Substitutions in an antibody Fv modelled against a MaoC-like domain-containing protein

The target is a MaoC-like domain-containing protein from Rhodobacterales.

Target sequence: MSNTSYPTELPSMTLRTSAATTQSYAELTGDFNPLHLDPAFAAKTPFGQPIAHGTMSLNLLIESVARISTPALTVQDVAIKFVAPTPVGEALRTKATLTDAATGQYEVSVTRSDGVNVLEGTMRLSRKEAP

Starting Fv, numbered sequentially along each chain: VH: QVQLKQSGPGLVQPSQSLSITCTVSGFSLTRYFVHWVRQSPGKGLEWLGVILLGNIKSYNTPFTSRLSINKDNSKSQVFFKMNSLQSNDTAIYYCARDLNHTLSGMAYWGQGTLVTVSA VL: DILLTQSPVILSVSPGERVSFSCRASQSVLNQLHWYQQRTNGSPRLLIKYATQSVSGIPSRFSGSGSGTDFTLSINSVESEDIADYYCQQNLLSPLTFGAGTKLELK

Predicted starting complex, target first:
Amino acid sequence: MSNTSYPTELPSMTLRTSAATTQSYAELTGDFNPLHLDPAFAAKTPFGQPIAHGTMSLNLLIESVARISTPALTVQDVAIKFVAPTPVGEALRTKATLTDAATGQYEVSVTRSDGVNVLEGTMRLSRKEAP
Amino acid sequence: QVQLKQSGPGLVQPSQSLSITCTVSGFSLTRYFVHWVRQSPGKGLEWLGVILLGNIKSYNTPFTSRLSINKDNSKSQVFFKMNSLQSNDTAIYYCARDLNHTLSGMAYWGQGTLVTVSA
Amino acid sequence: DILLTQSPVILSVSPGERVSFSCRASQSVLNQLHWYQQRTNGSPRLLIKYATQSVSGIPSRFSGSGSGTDFTLSINSVESEDIADYYCQQNLLSPLTFGAGTKLELK
């Protein structure tokens, strides 16, 4: 197949987590655990501050694919692990690197601004056929 | 009136595959995650993986190479497949709905499927 | 993986007594810990979510406390229907993990 150019790197996306982002995510998901939302509750934990919802990092990764318009790509499979929490106020950054051009397989991660991975895994994309 | 109903028990020969269908009602698979957990006398409760929204999964590492979880939202069914079973895979297998949309606890459980792998 | 250690392995009490179940995590799981009851031949049943929060339909004699690494499930007056195995489970990190359980039996 002479015309199979998956991007070798997907565009990186970033998100700085904040009280506003965790409130919006709680409303979207129904997860109102005070660990994510209530500074007074969170002050009693070893972290001393709220943490973002774990699945927020996954949503950022999926958004990074949606931004790609040339070529148009569709998510086929994602297999991931959540490996560290995100204290509210930390920024998150996506990374996706092509590992198998024949299958459209990517190695993916989402990383905190201090360099710690919070999500790791693989993702397989496919190309939409041109109309 | 949330329910998860699993396909029935199986006797499986070594090296064969296990397939279990979990049929759900009272909620939509477009809104909630479904976990798979097994229970054996030697290992207790063991989380196997979860299917999230879309075709997004998280598998427990030892099972990544032989476990496949899929779903059909329109049929309200989740499909569990595990290959290359051995005798230590003998267990009761459960599907369970997550508390919410954020990968947390398991609020509602299926009745379990006893799977016996002959020695 | 986060290890959850439950103690004791077996609790033997008389009806009406208060009983407590311990769950210790190998690292902090914040409040991302849940408790389940499993009766003989039954599926697990969610009792307490997020360490301390009640679950609809669960008798008020069940309560949870703790955060971080040390968690307790309590039954303030044990009834015969409480004979079961009890498990804790964390969801802070993948993989999700369960404790090995504590068996409650009546004298």
């Amino acid at each position: 197949m002479s015309n199979t150019s998956y991007p070798t790197e997907l565009p990186s996306m970033t998100l700085r987590t904040s009280a506003a982002t965790t409130q919006s995510y709680a409303e979207l998901t129904g997860d109102f655990n005070p660990l994510h939302l209530d500074p007074a509750f969170a002050a009693k934990t070893p972290f001393g501050q709220p943490i973002a919802h774990g699945t927020m990092s996954l949503n950022l990764l999926i958004e990074s694919v949606a931004r790609i318009s040339t070529p148009a790509l569709t998510v086929q499979d994602v297999a991931i692990k959540f490996v560290a929490p995100t204290p509210v106020g930390e920024a998150l950054r996506t990374k996706a690197t092509l590992t198998d051009a024949a299958t459209g397989q990517y190695e993916v991660s989402v990383t905190r601004s201090d360099g710690v991975n919070v999500l790791e895994g693989t993702m397989r994309l496919s190309r939409k056929e041109a109309p | 009136q949330v329910q998860l109903k699993q396909s029935g028990p199986g006797l499986v020969q070594p090296s064969q595959s296990l397939s279990i269908t979990c049929t759900v009602s009272g909620f939509s698979l477009t809104r909630y995650f479904v976990h798979w957990v097994r229970q054996s006398p030697g290992k207790g409760l063991e989380w196997l993986g979860v299917i999230l929204l879309g075709n997004i999964k998280s598998y427990n590492t030892p099972f990544t190479s032989r476990l496949s979880i899929n779903k059909d939202n329109s049929k309200s069914q989740v499909f569990f497949k595990m290959n290359s079973l051995q005798s230590n895979d003998t267990a009761i297998y459960y599907c369970a709905r997550d508390l919410n949309h954020t990968l947390s606890g398991m609020a509602y459980w299926g009745q379990g499927t006893l799977v016996t792998v002959s020695a | 993986d986060i290890l959850l250690t439950q103690s004791p392995v077996i609790l033997s009490v008389s009806p009406g007594e208060r009983v407590s179940f311990s769950c210790r995590a190998s690292q902090s799981v914040l409040n991302q810990l849940h408790w389940y009851q499993q009766r003989t031949n039954g599926s697990p049943r969610l009792l307490i979510k997020y360490a301390t929060q009640s679950v609809s339909g669960i008798p008020s004699r069940f309560s949870g406390s703790g955060s971080g690494t040390d968690f307790t499930l309590s039954i303030n007056s044990v009834e015969s229907e409480d004979i079961a195995d009890y498990y804790c489970q964390q969801n802070l990190l993948s993989p999700l993990t369960f404790g090995a359980g504590t068996k409650l039996e009546l004298k």

All structures are computer models, and the effects on binding are predicted from their interfaces rather than measured.

Variant 1, VH T102P/VL N31L, is computed to be strongly unfavorable. In the starting design, VH Thr102 in CDR-H3 lies against target Thr29 and Asp31 and hydrogen-bonds to the latter. VL Asn31 in CDR-L1 hydrogen-bonds to target Asn33 and touches Leu35 and Phe41. The variant cannot be placed reliably on the target. Both new side chains lack hydrogen-bonding groups, and proline also constrains the backbone, so either substitution could be responsible.

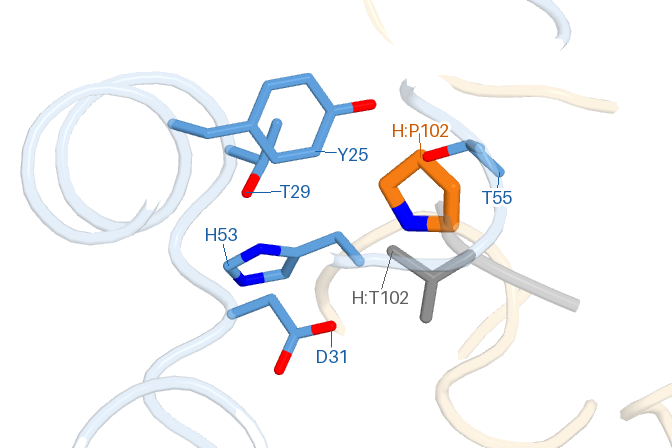
VH T102P near target Thr29 and Asp31, with the old side chain in gray, the new one in orange and target residues in blue. Only one of the repeated predictions is pictured each time, with dashes for its possible hydrogen bonds; the description keeps to bonds found in a majority of the models.

Variant 2 carries VH T102K alone, and predicted binding is much weaker. No dependable binding geometry emerges, although lysine might seem a natural partner for target Asp31. Together with the proline result, this suggests that the site suits the compact shape and hydroxyl of threonine more than a complementary charge on a long side chain.

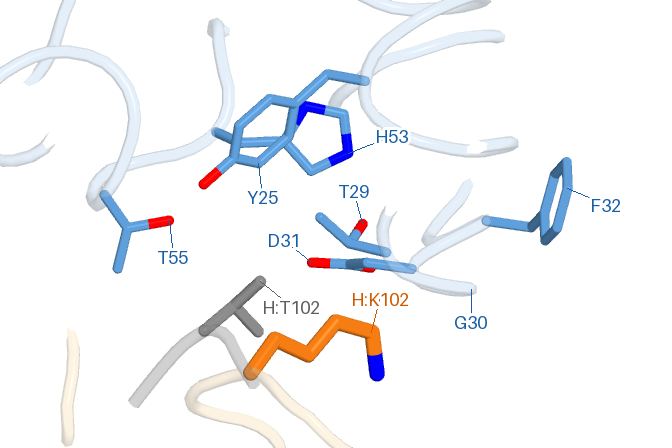
VH T102K beside target Thr29, Gly30 and Asp31.

Variant 3, VH H101Y/VL Q53E, is strongly disfavored by the calculation. VH His101 rests on target Thr29, while VL Gln53 in CDR-L2 only grazes target Pro34. The model does not settle on a placement for the variant, so its new contacts are unknown. The larger ring and the added negative charge are both possible causes.

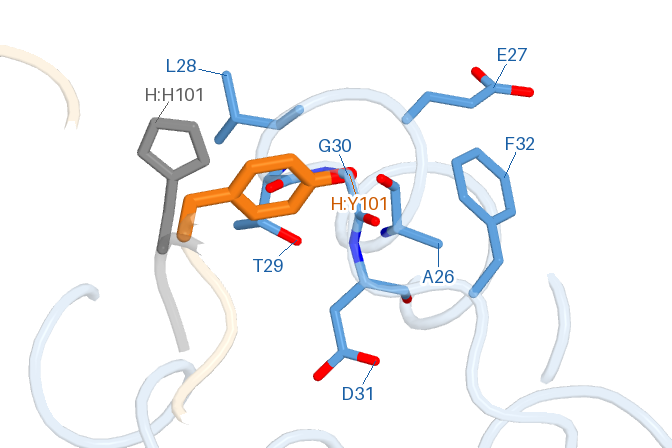
VH H101Y, overlaid on the starting design's pose, near target Leu28, Thr29 and Gly30.

With VH H101Q/VL S94K, variant 4, predicted binding is far weaker. Besides replacing the histidine at target Thr29, it alters VL Ser94 in CDR-L3, which sits against target Lys81 and Phe82 and hydrogen-bonds to the Phe82 backbone. The resulting complex is too uncertain to interpret. A lysine could crowd this close approach and repel target Lys81, but its effect is not separated from that of VH H101Q.

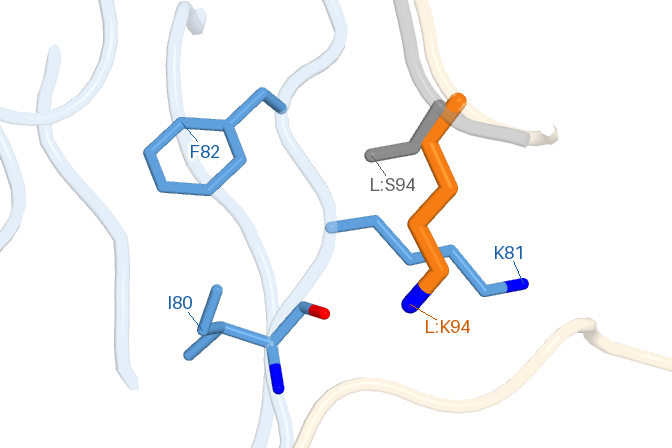
VL S94K, overlaid on the starting design's pose, beside target Ile80, Lys81 and Phe82.

Variant 5, VL L30E/VL L93G, is computed to be highly unfavorable. VL Leu30 covers a hydrophobic patch formed by target Leu35, Phe47 and Ile51. Glutamate keeps the first two and hydrogen-bonds to Thr45, but loses Ile51. VL Leu93 lies on target Val83 and Ala84, whereas glycine merely brushes Phe82. CDR-H2 also shifts: VH Ile56 trades target Leu58 and Val78 for Val75, and the backbone bond from VH Lys57 to target Ile80 gives way to one with Gln76. The new polar contacts apparently fail to offset the lost nonpolar packing.

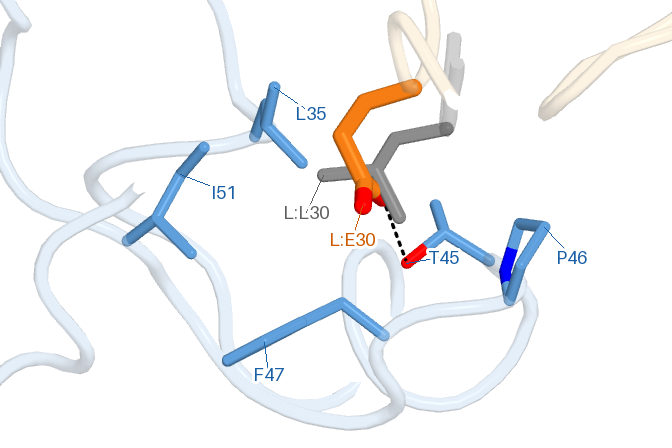
VL L30E among target Leu35, Thr45, Phe47 and Ile51.

The calculation disfavors variant 6, VH F33L. VH Phe33 in CDR-H1 makes only a glancing contact with target Thr55, and leucine makes no lasting contact. The larger changes are in CDR-H2, where VH Ile56 again leaves target Leu58 and Val78, and VH Lys57 loses its backbone bond to target Ile80. New contacts form with target Val75 and Asp77. The aromatic ring may therefore help to seat CDR-H2 along the target strand.

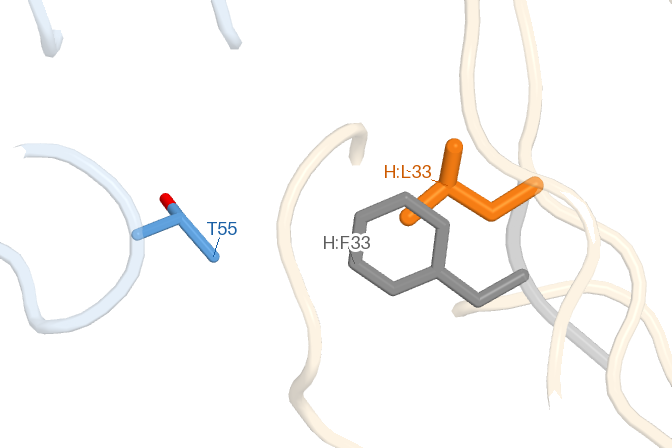
VH F33L near target Thr55.

For variant 7, VL Q32L, predicted binding is stronger. VL Gln32 in CDR-L1 hydrogen-bonds to target Asn33 and touches Leu35. Leucine gives up the bond and keeps the Leu35 contact, now pairing two nonpolar side chains. Elsewhere, VH Leu52 gains packing against target Leu58 and Ile80, and VH Thr102 reaches target Tyr25. A closer hydrophobic fit plausibly outweighs the lost bond. This variant becomes the running best, and VL Q32L is carried forward.

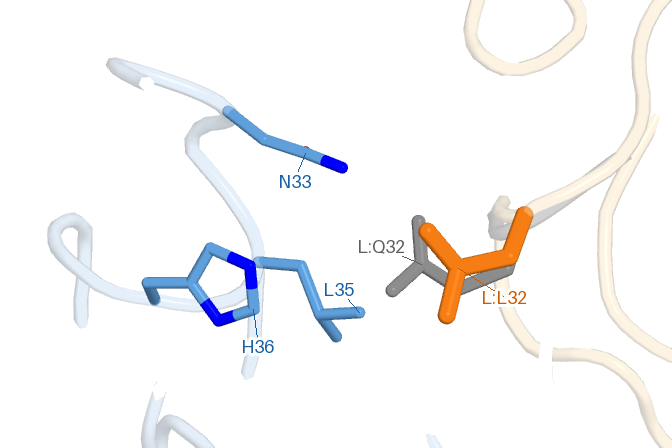
VL Q32L beside target Asn33, Leu35 and His36.

Variant 8, VH I56L/VL L30N, is heavily disfavored by the calculation relative to the new running best. VH Ile56 nestles among target Leu58, Ile62 and Val78, and VL Leu30 contacts target Leu35, Thr45, Phe47 and Ile51. The variant has no well-defined bound arrangement. One hydrophobic contact changes shape while the other turns polar, and either could account for the decline.

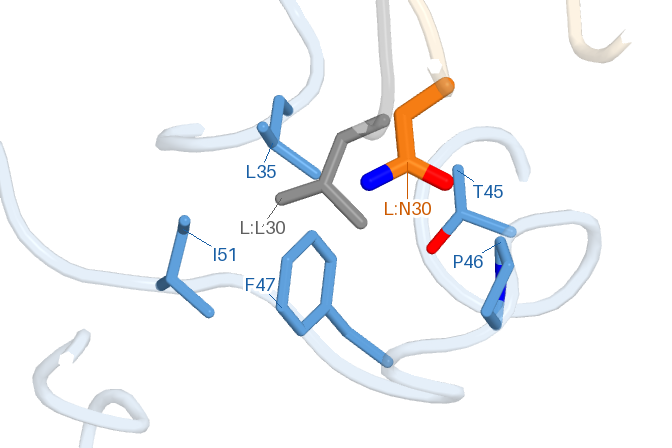
VL L30N near target Leu35, Thr45, Phe47 and Ile51.

Variant 9, VL L32F, is computed to be strongly unfavorable. Where leucine sits against target Leu35, phenylalanine leaves the placement of the Fv unresolved. Since glutamine and leucine are both accommodated, the likely limitation is room for a broad, rigid ring.

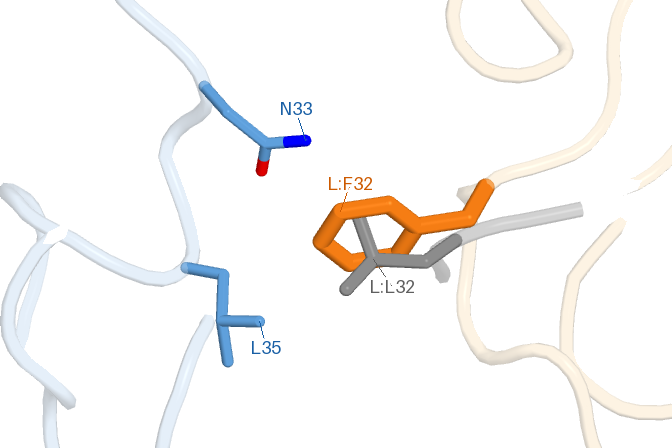
VL L32F beside target Asn33 and Leu35.

The calculation favors variant 10, VH N100L/VL N91D. In the running best, VH Asn100 in CDR-H3 only skims target Thr29 and Asp31, whereas leucine settles against Asp31. VL residue 91 in CDR-L3 has no persistent target contact as either asparagine or aspartate. Hydrophobic packing extends elsewhere, with VH Phe33 reaching target Leu58, VH Leu52 reaching target Phe82, and VH Ile56 reaching target Leu61. Meanwhile, VH Thr102 and VH Ser104 lose their hydrogen bonds to target Asp31, and VH Thr102 leaves target Tyr25. The added packing may explain the gain, although neither substitution can be credited alone. Both are kept in the new running best.

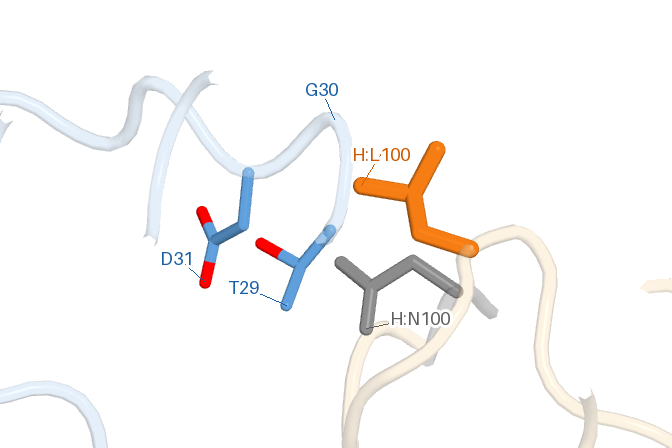
VH N100L next to target Thr29, Gly30 and Asp31.

Variant 11, VL L30I, leaves predicted binding essentially unchanged. Isoleucine retains target Leu35, Thr45 and Phe47 but no longer reaches Ile51. That contact thus appears dispensable when the side chain stays hydrophobic, and the poorer variants with glutamate or asparagine here are consistent with a preference for nonpolar character. The running best keeps leucine.

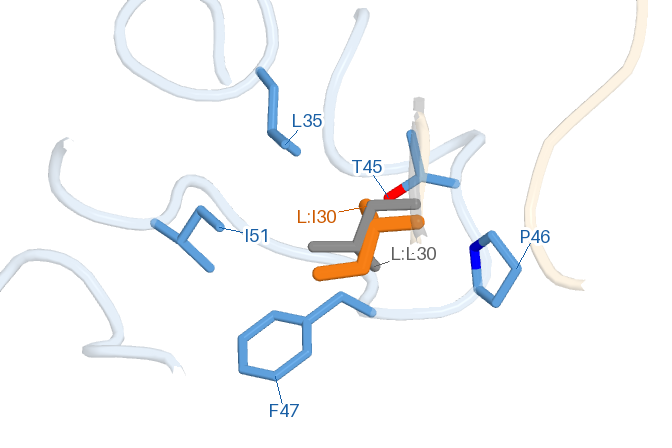
VL L30I among target Leu35, Thr45, Phe47 and Ile51.

With VH S58T, variant 12, predicted binding is much weaker. VH Ser58 in CDR-H2 both hydrogen-bonds to the backbone of target Ile80 and fits against that residue. Threonine preserves the bond but loses the packing. Its extra methyl group may hinder a close approach to the strand, though the contacts do not fully explain so large an effect.

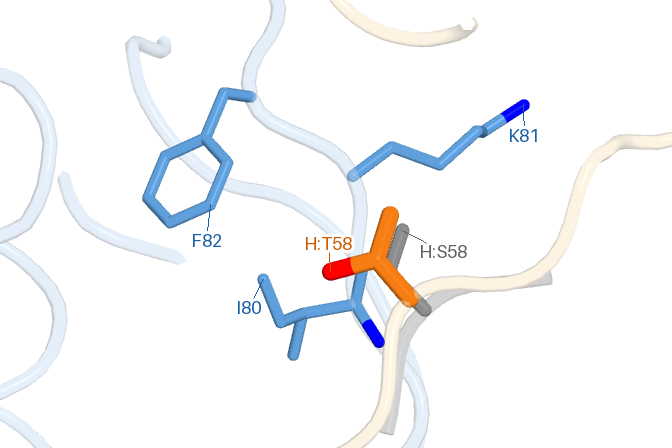
VH S58T alongside target Ile80, Lys81 and Phe82.

Variant 13, VH H101L/VL L93Y, is computed to be about neutral. Like histidine, VH Leu101 rests on target Thr29 and forms a backbone-to-backbone hydrogen bond with it. VL Tyr93 keeps target Val83 and exchanges Ala84 for Pro85, while VH Thr102 regains its bond to target Asp31. Histidine is therefore not essential at VH 101, and VL 93 can apparently take a ring. Neither substitution is retained.

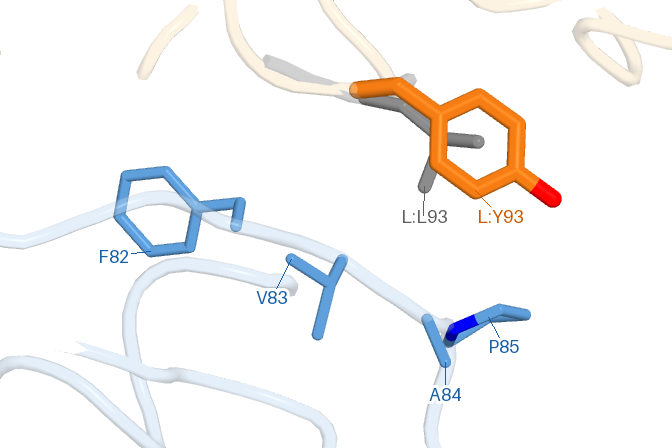
VL L93Y beside target Val83, Ala84 and Pro85.

The calculation shows no clear preference for variant 14, VH L100V, over the running best. Valine maintains the contact with target Asp31 and adds Gly30. VH Thr102 recovers its hydrogen bond to target Asp31, but VL Tyr50 stops packing against that residue. These small changes seem to balance, and leucine stays.

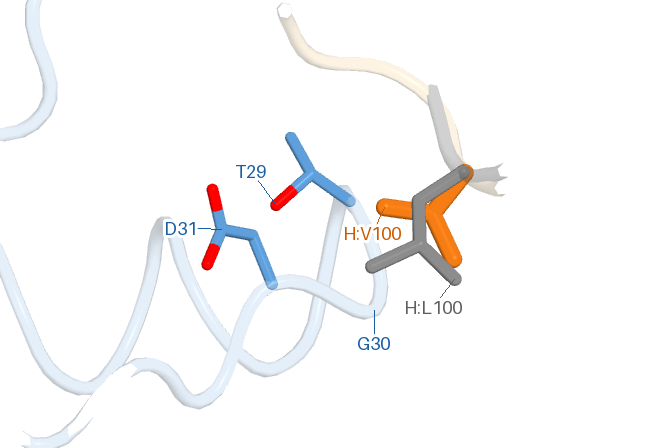
VH L100V next to target Thr29, Gly30 and Asp31.

Variant 15, VH L52I/VL L30I, is computed to be unfavorable. VH Leu52 in CDR-H2 spans target Leu58, Ile80 and Phe82, whereas isoleucine reaches only Leu58. VH Phe33 also loses target Leu58, and VH Ile56 loses target Leu61 and Ile80. VL Ile30 behaves as in variant 11, where it is neutral alone, which points to VH L52I as the cause. Branching nearer the backbone probably loosens the whole hydrophobic cluster.

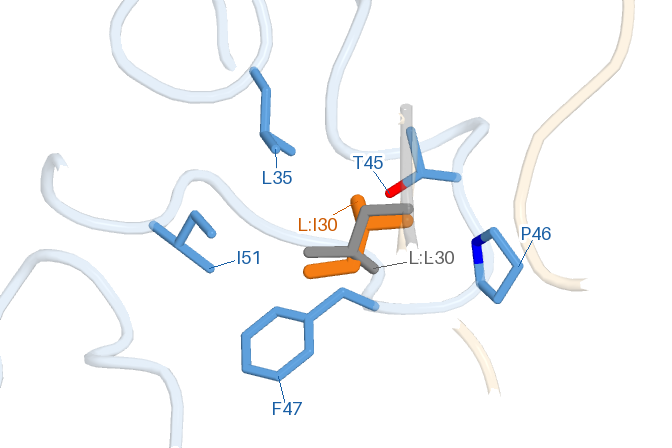
VL L30I near target Leu35, Thr45, Phe47 and Ile51.

The best design overall is variant 10, which carries VH N100L/VL Q32L/VL N91D. Its interface is modelled with confidence, and its predicted binding is much stronger than that of the starting Fv.

Final sequence: VH: QVQLKQSGPGLVQPSQSLSITCTVSGFSLTRYFVHWVRQSPGKGLEWLGVILLGNIKSYNTPFTSRLSINKDNSKSQVFFKMNSLQSNDTAIYYCARDLLHTLSGMAYWGQGTLVTVSA VL: DILLTQSPVILSVSPGERVSFSCRASQSVLNLLHWYQQRTNGSPRLLIKYATQSVSGIPSRFSGSGSGTDFTLSINSVESEDIADYYCQQDLLSPLTFGAGTKLELK

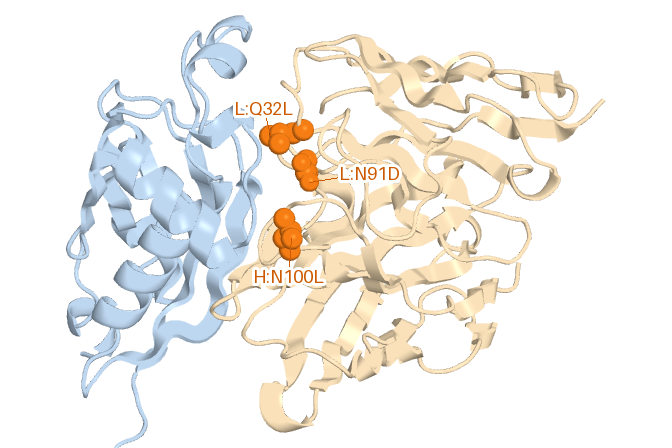
The final complex, with the target in pale blue, the Fv in pale orange and side chains that differ from the start as orange spheres.

Against this target, the predictions favor closely fitted hydrophobic side chains alongside backbone hydrogen bonds. VH Phe33, Leu52 and Ile56 together cover target Leu58, Leu61, Ile62, Val78, Ile80 and Phe82. VH Lys57, VH Ser58 and VL Ser94 bond to the backbone of the target strand from Val78 to Phe82, where the two small serines are best left in place. Around target Leu35, the preference is for leucine or isoleucine at VL 30 and leucine at VL 32. Near target Thr29 and Asp31, it is for leucine or valine at VH 100 and threonine at VH 102. VH 101 accepts histidine or leucine, and VL 93 leucine or tyrosine.

The calculation argues against a ring at VL 32, lysine at VH 102 and loss of the ring at VH 33. It also disfavors seemingly conservative branching changes at VH 58 and probably VH 52. Polar residues at VL 30, glycine at VL 93 and lysine at VL 94 are suspect as well, although each appears only alongside another substitution.